The target is hydantoin racemase from Alphaproteobacteria.

Target sequence: MIGPGRASVLMAMMLGNRFSILTMWQKWRHLYDKTLSDLGMTAACASIRSIDLAPDNLGLLDGKEDAIFPLLEAEAKRAITEDRAEVILLGSTTMHQAHAHLSATLDVPVINPGPLSYKLLEAMLGLGLSHSRSAHPTSPVARDDMIVAMMTAAEAFKH

Starting binder sequence: HKPFSNWGSLSREEKIELAKENFSVGFDNMMRALFGDYYDPEDEKAKALKKAIEEVALFALGL

Co-folded model of the target and the binder:
Amino acid sequence: MIGPGRASVLMAMMLGNRFSILTMWQKWRHLYDKTLSDLGMTAACASIRSIDLAPDNLGLLDGKEDAIFPLLEAEAKRAITEDRAEVILLGSTTMHQAHAHLSATLDVPVINPGPLSYKLLEAMLGLGLSHSRSAHPTSPVARDDMIVAMMTAAEAFKH
Amino acid sequence: HKPFSNWGSLSREEKIELAKENFSVGFDNMMRALFGDYYDPEDEKAKALKKAIEEVALFALGL
């Protein structure tokens, strides 16, 4: 998956006032800008920073992915100090290998976008199963998006 | 929100507690922005949702 899911952006907003997206390749900026615009959250994103490693060059690192950890750390530290990011959001699920390193070395939390959408769906289904014995949801059309999950729950609050 | 300074030097338990504190404020703010006065943080369904999403947040942080 390229780019953070909508759930990851909403999660970043719940944890801090400003977040920065850390990505591998600058040309993916347009995808992140679109996600932020669609959610109306462009102003909460302090920056989108990249180590500028094109996807085909990333493939050359197979088995050596930790060689990029210092590069990611340097850009993340600039986001914290220069852009005032309070949270770092990793821009791609393929960056999950760096998450433990960055979390141990950075002064702010780091969101791993991994299978976050599936984890959120599991949480919502668990709540639905414990409450839905009398009010079953009509369809699993609820996507992997936290906004949809929260809106589904809010409909349950309307009586 | 409380600032997260020194995150890398916090113990796992300290990270969890700080993340939970900031999540609680941020979740409530987002729910009020989305649902206004219909959001009741004391409602049992609201509490269950908040706890479930809190666990997702901790997972996303590697905690």

All structures and binding effects described here are computed, and none has been measured.

What does N6A do in the binder's opening loop? Predicted affinity stays about the same. Asn6 only grazes the target's Asp107, while Ala6 forms a backbone-to-backbone hydrogen bond with it, and the binder's Asn22 gains contact with the target's Leu15. A bond between backbones needs no particular side chain, which may be why the asparagine is dispensable. The starting sequence remains the working design.

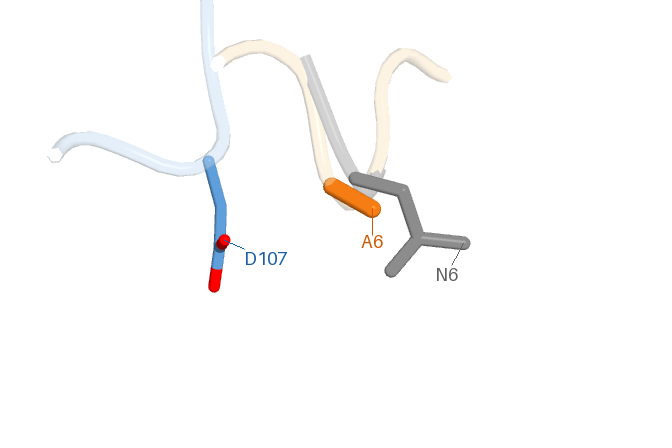
N6A beside the target's Asp107, with the old side chain in gray, the new one in orange and target residues in blue. Each close-up shows one of several predicted models, with close polar atoms joined by dashes; some don't hold up in repeat predictions, and the text doesn't count them.

How does the binder respond to I53D in its second helix? This mutant is expected to be a much weaker binder. Ile53 rests against the target's Met146, and with aspartate in its place no reliable bound structure emerges. A likely reason is that a carboxylate among methionines gives up water without finding a polar partner. Ile53 stays.

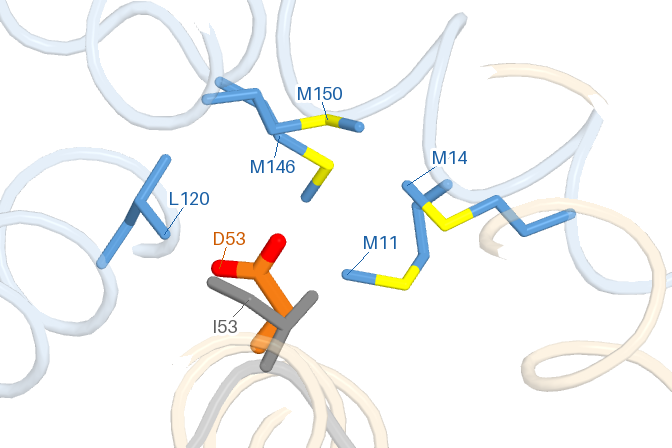
I53D laid onto the working design's pose, near the target's Met11, Met14, Leu120, Met146 and Met150.

What comes of K15R in the binder's first helix? The mutant performs on a par with the working design in silico. Lys15 only brushes the target's Ser103, whereas Arg15 hydrogen-bonds to its backbone. Nearby, a backbone hydrogen bond to the target's Asp107 is lost from the binder's Trp7 and gained by its Gly8. Both lysine and arginine are long, flexible and positive, and the rearranged bonds bring no clear benefit, so the mutation is not kept.

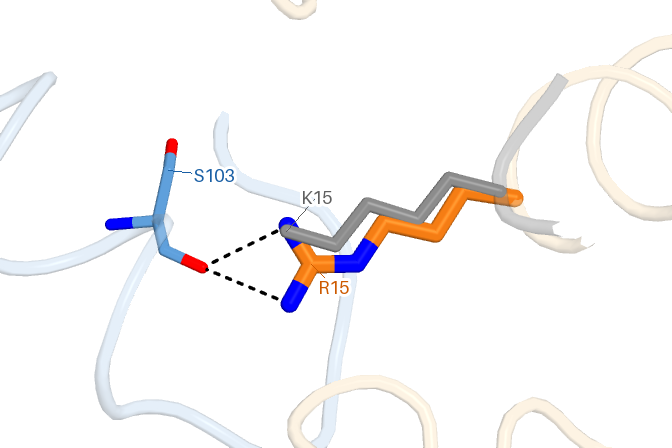
K15R next to the target's Ser103.

Further along that helix, what is the effect of F27I? Predicted affinity decreases. Phe27 lies against the target's Met14, which Ile27 hardly reaches. The binder's Phe35 also loses the target's Met150 and Met151, and its Asn22 loses a hydrogen bond to the backbone of the target's Leu15. New contacts with the target's Ser103 and Leu15 do not make up the difference. Since isoleucine is also hydrophobic, the reach and flat face of the ring seem to be what matter. Phe27 is retained.

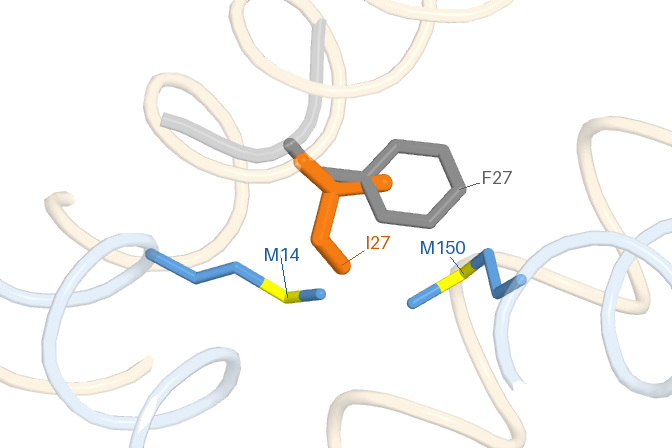
F27I with the target's Met14 and Met150.

What happens with E44P, near the start of the binder's second helix? There is no appreciable change in predicted affinity. Neither Glu44 nor Pro44 makes a lasting contact with the target. Proline is often tolerated in the first turn of a helix, where its missing backbone NH costs little, and that may apply here. The working design is unchanged.

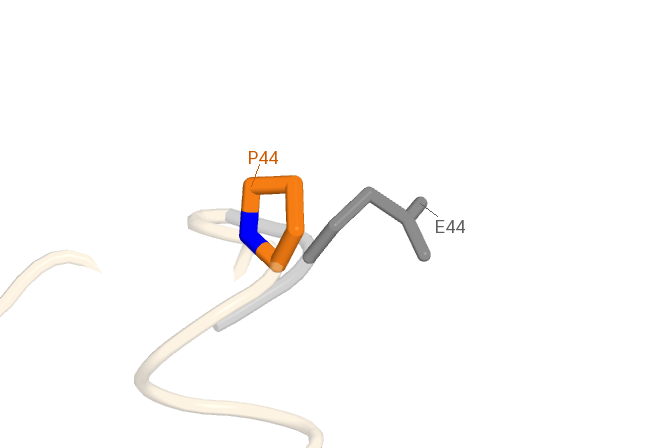
E44P, with no target residue close enough to be drawn.

And D43E, in the loop between the binder's helices? The mutant is expected to bind about as well as the working design. Asp43 and Glu43 both just skim the target's Phe157, while far away the binder's His1 loses contact with the target's Leu15. Lengthening the side chain preserves its charge and appears to offer the aromatic ring nothing new. Asp43 stays.

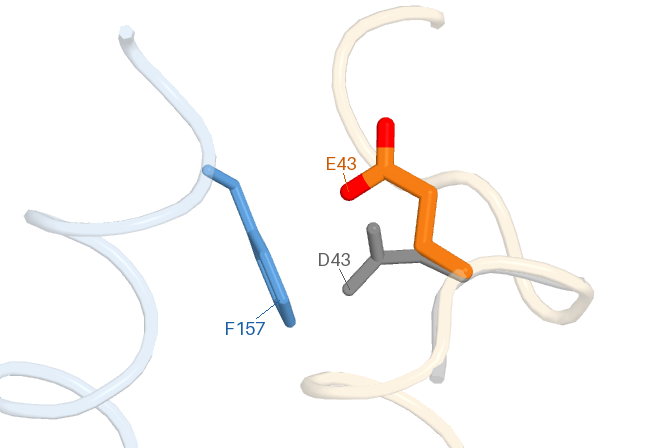
D43E beside the target's Phe157.

Where does F23S, in the first helix, leave the binder? It underperforms badly in silico. Phe23 presses against the target's Met14, and the serine mutant cannot be placed on the target with confidence. A small polar side chain probably leaves a gap where the ring covered the methionine, and may loosen the binder's own core as well. Together with F27I, this suggests that the target's Met14 favors aromatic neighbors at binder positions 23 and 27. The mutation is discarded.

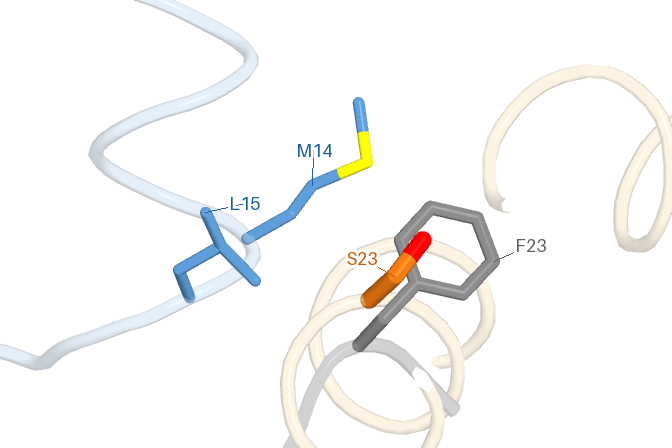
F23S laid onto the working design's pose, by the target's Met14 and Leu15.

What does L61F do at the end of the binder's second helix? The mutant is expected to be a weaker binder. Leu61 nestles against the target's Leu15 and Ile111, and Phe61 keeps both while adding Pro109. The binder's Phe4 and Ala57 gain contacts too, but its Gly8 loses a backbone hydrogen bond to the target's Leu106, and its His1 slips off the target's Leu15. One reading is that the larger ring fits only by displacing the binder's opening loop. Leu61 remains.

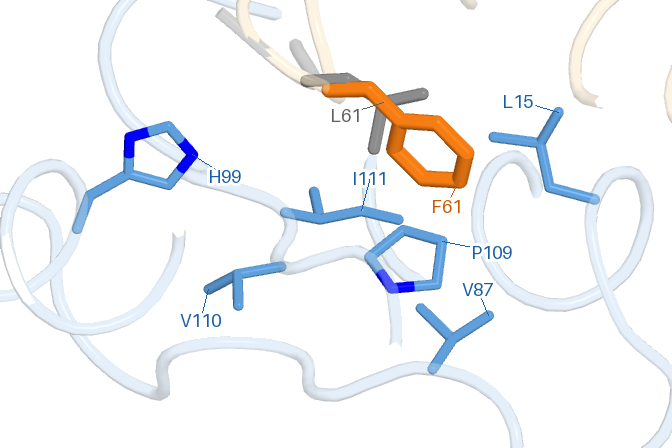
L61F among the target's Leu15, Val87, His99, Pro109, Val110 and Ile111.

How does A52N fare in the middle of that helix? Predicted affinity is essentially unchanged. Ala52 touches the target's Leu127, whereas Asn52 sits against the target's Ala123 and hydrogen-bonds to its backbone. The binder's Trp7 also picks up the target's Ser103. Trading a small hydrophobic contact for a polar one seems to come out even, and the mutation is not carried forward.

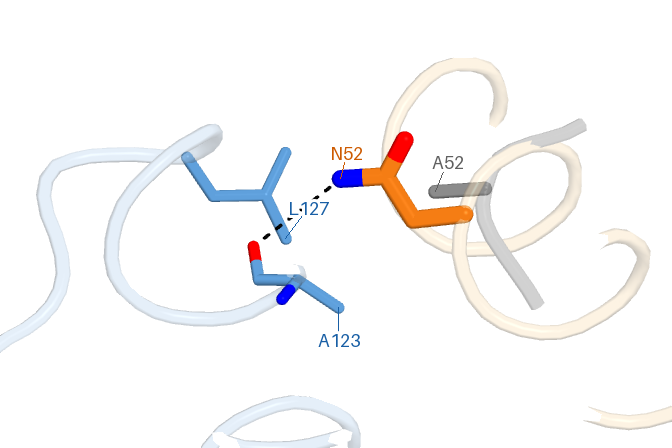
A52N near the target's Ala123 and Leu127.

Back in the binder's first helix, what follows from K15Y? Predicted affinity decreases sharply. Lys15 has only a glancing contact with the target's Ser103, yet the tyrosine mutant yields no trustworthy complex. So light a contact does not explain the drop. Because arginine is tolerated, the position may need a flexible, positive side chain or may lack room for a rigid ring. Lys15 stays.

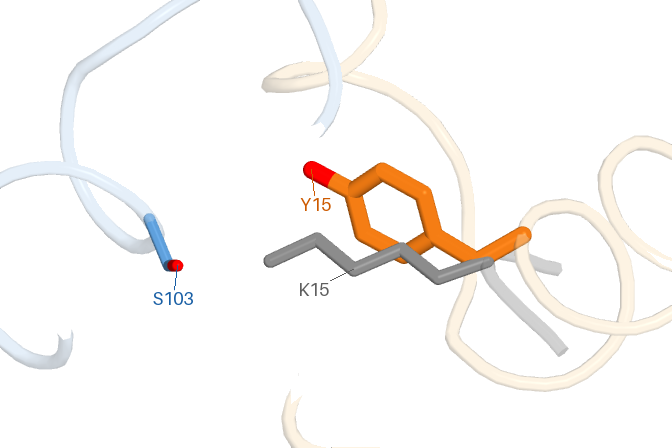
K15Y beside the target's Ser103.

What is the result of A46H in the binder's second helix? In silico, the mutant is level with the working design. Ala46 lies against the target's Phe157, while His46 has no persistent contact with the target. Elsewhere the binder's Trp7 gains the target's Ser103, and its Leu61 loses the target's Ile111. The alanine contact is apparently minor, and histidine finds no ring stacking to replace it. The working design carries on as before.

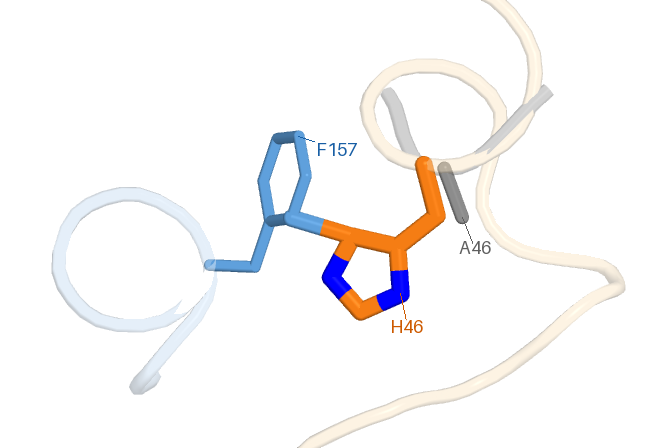
A46H with the target's Phe157.

What about G26V, within the binder's first helix? A far weaker binder is expected. Gly26 makes only faint contact with the target's Met14, and with valine there is no dependable binding arrangement. Glycine may be valuable for the space it leaves: a branched side chain here could keep the helix from coming close enough for the binder's Phe23 and Phe27 to meet that methionine. Gly26 is retained.

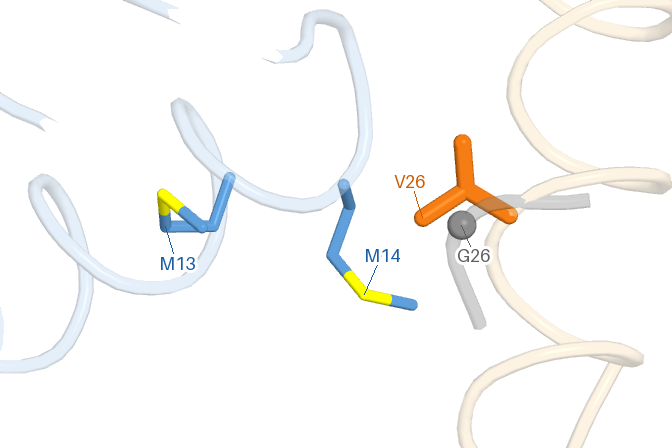
G26V next to the target's Met13 and Met14.

One helical turn later, what does M30S do? Predicted affinity holds roughly steady. Met30 contacts the target's Leu10, Met14 and Met150, while Ser30 merely grazes the methionines. The binder's Leu34 now meets the target's Met150, which may partly compensate. Despite its hydrophobic surroundings, Met30 seems to contribute little that cannot be replaced. With no gain, the mutation is left out.

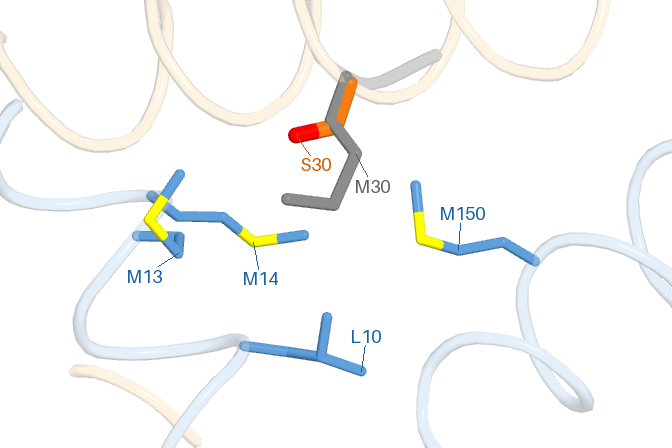
M30S among the target's Leu10, Met13, Met14 and Met150.

How does G62P play out in the binder's tail? The mutant underperforms in silico. Gly62 scarcely reaches the target's His99, whereas Pro62 rests against both His99 and Ser103, and the binder's Trp7 gains a hydrogen bond to that serine. These added contacts do not account for the decline. Proline may restrict a backbone that needs glycine's freedom just past the end of the helix. Gly62 stays.

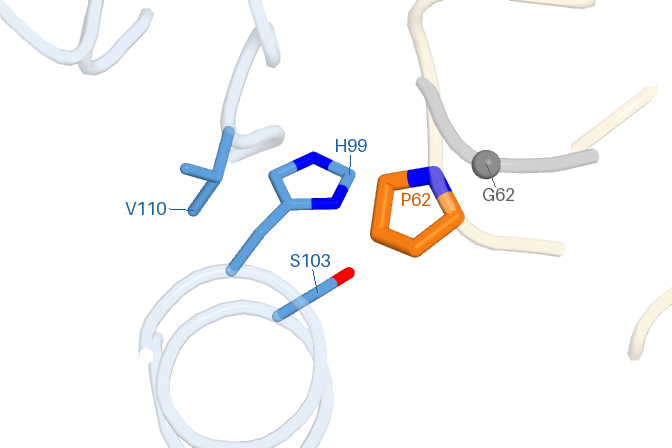
G62P near the target's His99, Ser103 and Val110.

What happens with M30F in the binder's first helix? Predicted affinity increases. Phe30 keeps Met30's contacts with the target's Leu10 and Met14, though in this mutant it no longer reaches Met150. The binder's Ile53 gains the target's Met11, and its Trp7 and Lys15 engage the target's Ser103, the lysine through a hydrogen bond to the backbone. Some contacts go, including Asn22's hydrogen bond to the target's Leu15 and the touch of the binder's Val56 on the target's Leu116.

Since serine at position 30 makes little difference, the benefit probably comes from something particular to the ring, such as a broad, rigid face against the target's Leu10 and Met14. The M30F mutant becomes the working design.

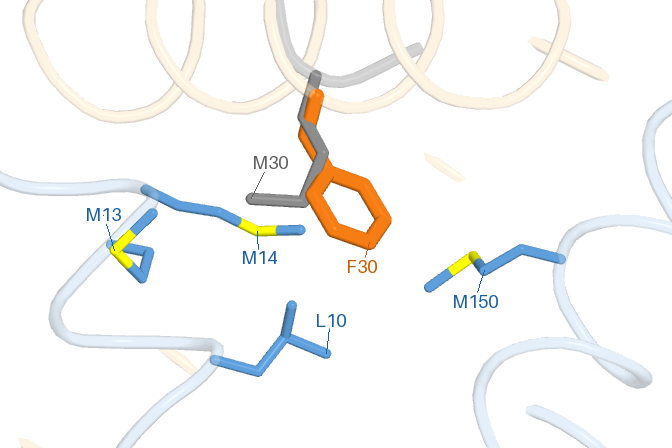
M30F with the target's Leu10, Met13, Met14 and Met150.

With Phe30 in place, what does F4Y do in the binder's opening loop? The mutant is expected to be a stronger binder. Phe4 lies against the target's Leu15, Val108 and Pro109. Tyr4 preserves all of these and adds a hydrogen bond to the backbone of Leu15, which the binder's Ala57 now touches as well. The hydroxyl plausibly supplies a polar anchor without sacrificing the ring's hydrophobic fit. The working design is now F4Y+M30F.

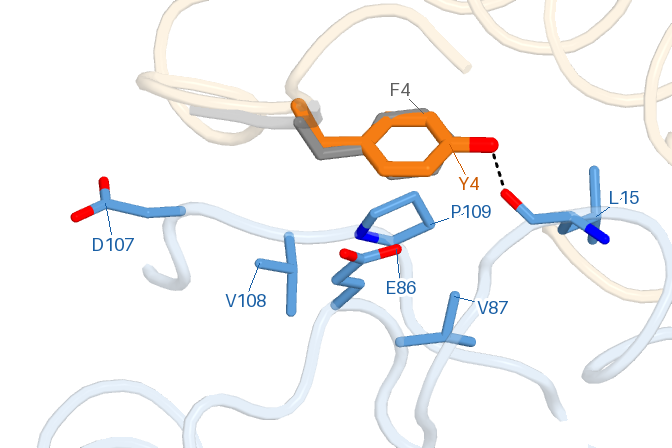
F4Y among the target's Leu15, Glu86, Val87, Asp107, Val108 and Pro109.

What does K2E do near the binder's N-terminus? It outperforms the working design in silico. Neither Lys2 nor Glu2 holds a steady contact with the target. The binder's Pro3 gains the target's Glu86 and its Leu49 gains the target's Met124, while its His1 loses contact with the target's Gly16 and a hydrogen bond to Asn17. The contacts give no clear explanation. Reversing the charge might suit the target's nearby Arg18 and Arg84, although no salt bridge is seen. The mutation is kept.

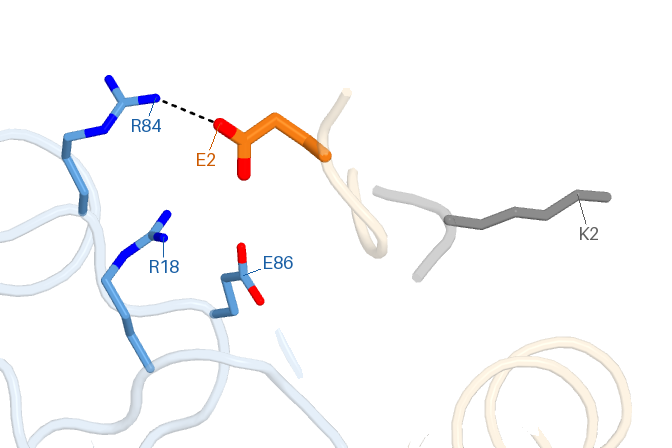
K2E, with the previous binder laid onto the new pose, near the target's Arg18, Arg84 and Glu86.

The best design overall is K2E+F4Y+M30F. Its predicted affinity is far higher than that of the starting binder, and its interface is modelled with confidence.

Final binder sequence: HEPYSNWGSLSREEKIELAKENFSVGFDNFMRALFGDYYDPEDEKAKALKKAIEEVALFALGL

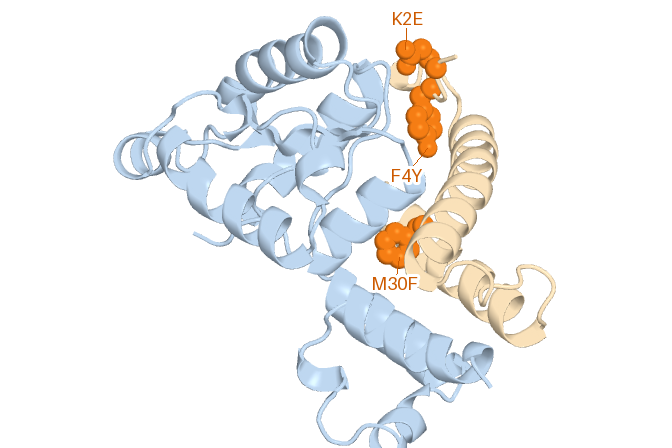
The final complex, with the target in pale blue, the binder in pale orange and the side chains that differ from the start as orange spheres.

For this target, the predictions favor a binder that covers its methionine-rich surface with well-fitted hydrophobic side chains. The binder's Phe23, Phe27 and Phe30 gather around the target's Met14, with Phe30 also reaching Leu10, Met41 and Met150 in the final complex, and glycine is preferred over valine at position 26 between them. On the binder's second helix, position 53 favors the nonpolar isoleucine, which ends up against the target's Met11, and position 61 favors leucine against the target's Leu15, Pro109 and Ile111.

In the binder's opening loop, the predictions favor glutamate at position 2 and tyrosine at position 4, where ring contacts combine with a hydrogen bond to the target's backbone. The binder's Trp7, Gly8 and Ala60 form backbone hydrogen bonds with the target's Asp107, Leu106 and Asn112, respectively, though their own importance is untested. Binder position 15 accepts lysine or arginine, and positions 6, 43, 44, 46 and 52 tolerate the changes tried.

The computed results argue against a negative charge at binder position 53, smaller nonaromatic side chains at 23 or 27, added bulk at 26 or 61, tyrosine at 15 and proline at 62. Extra contacts alone are no guarantee of higher predicted affinity.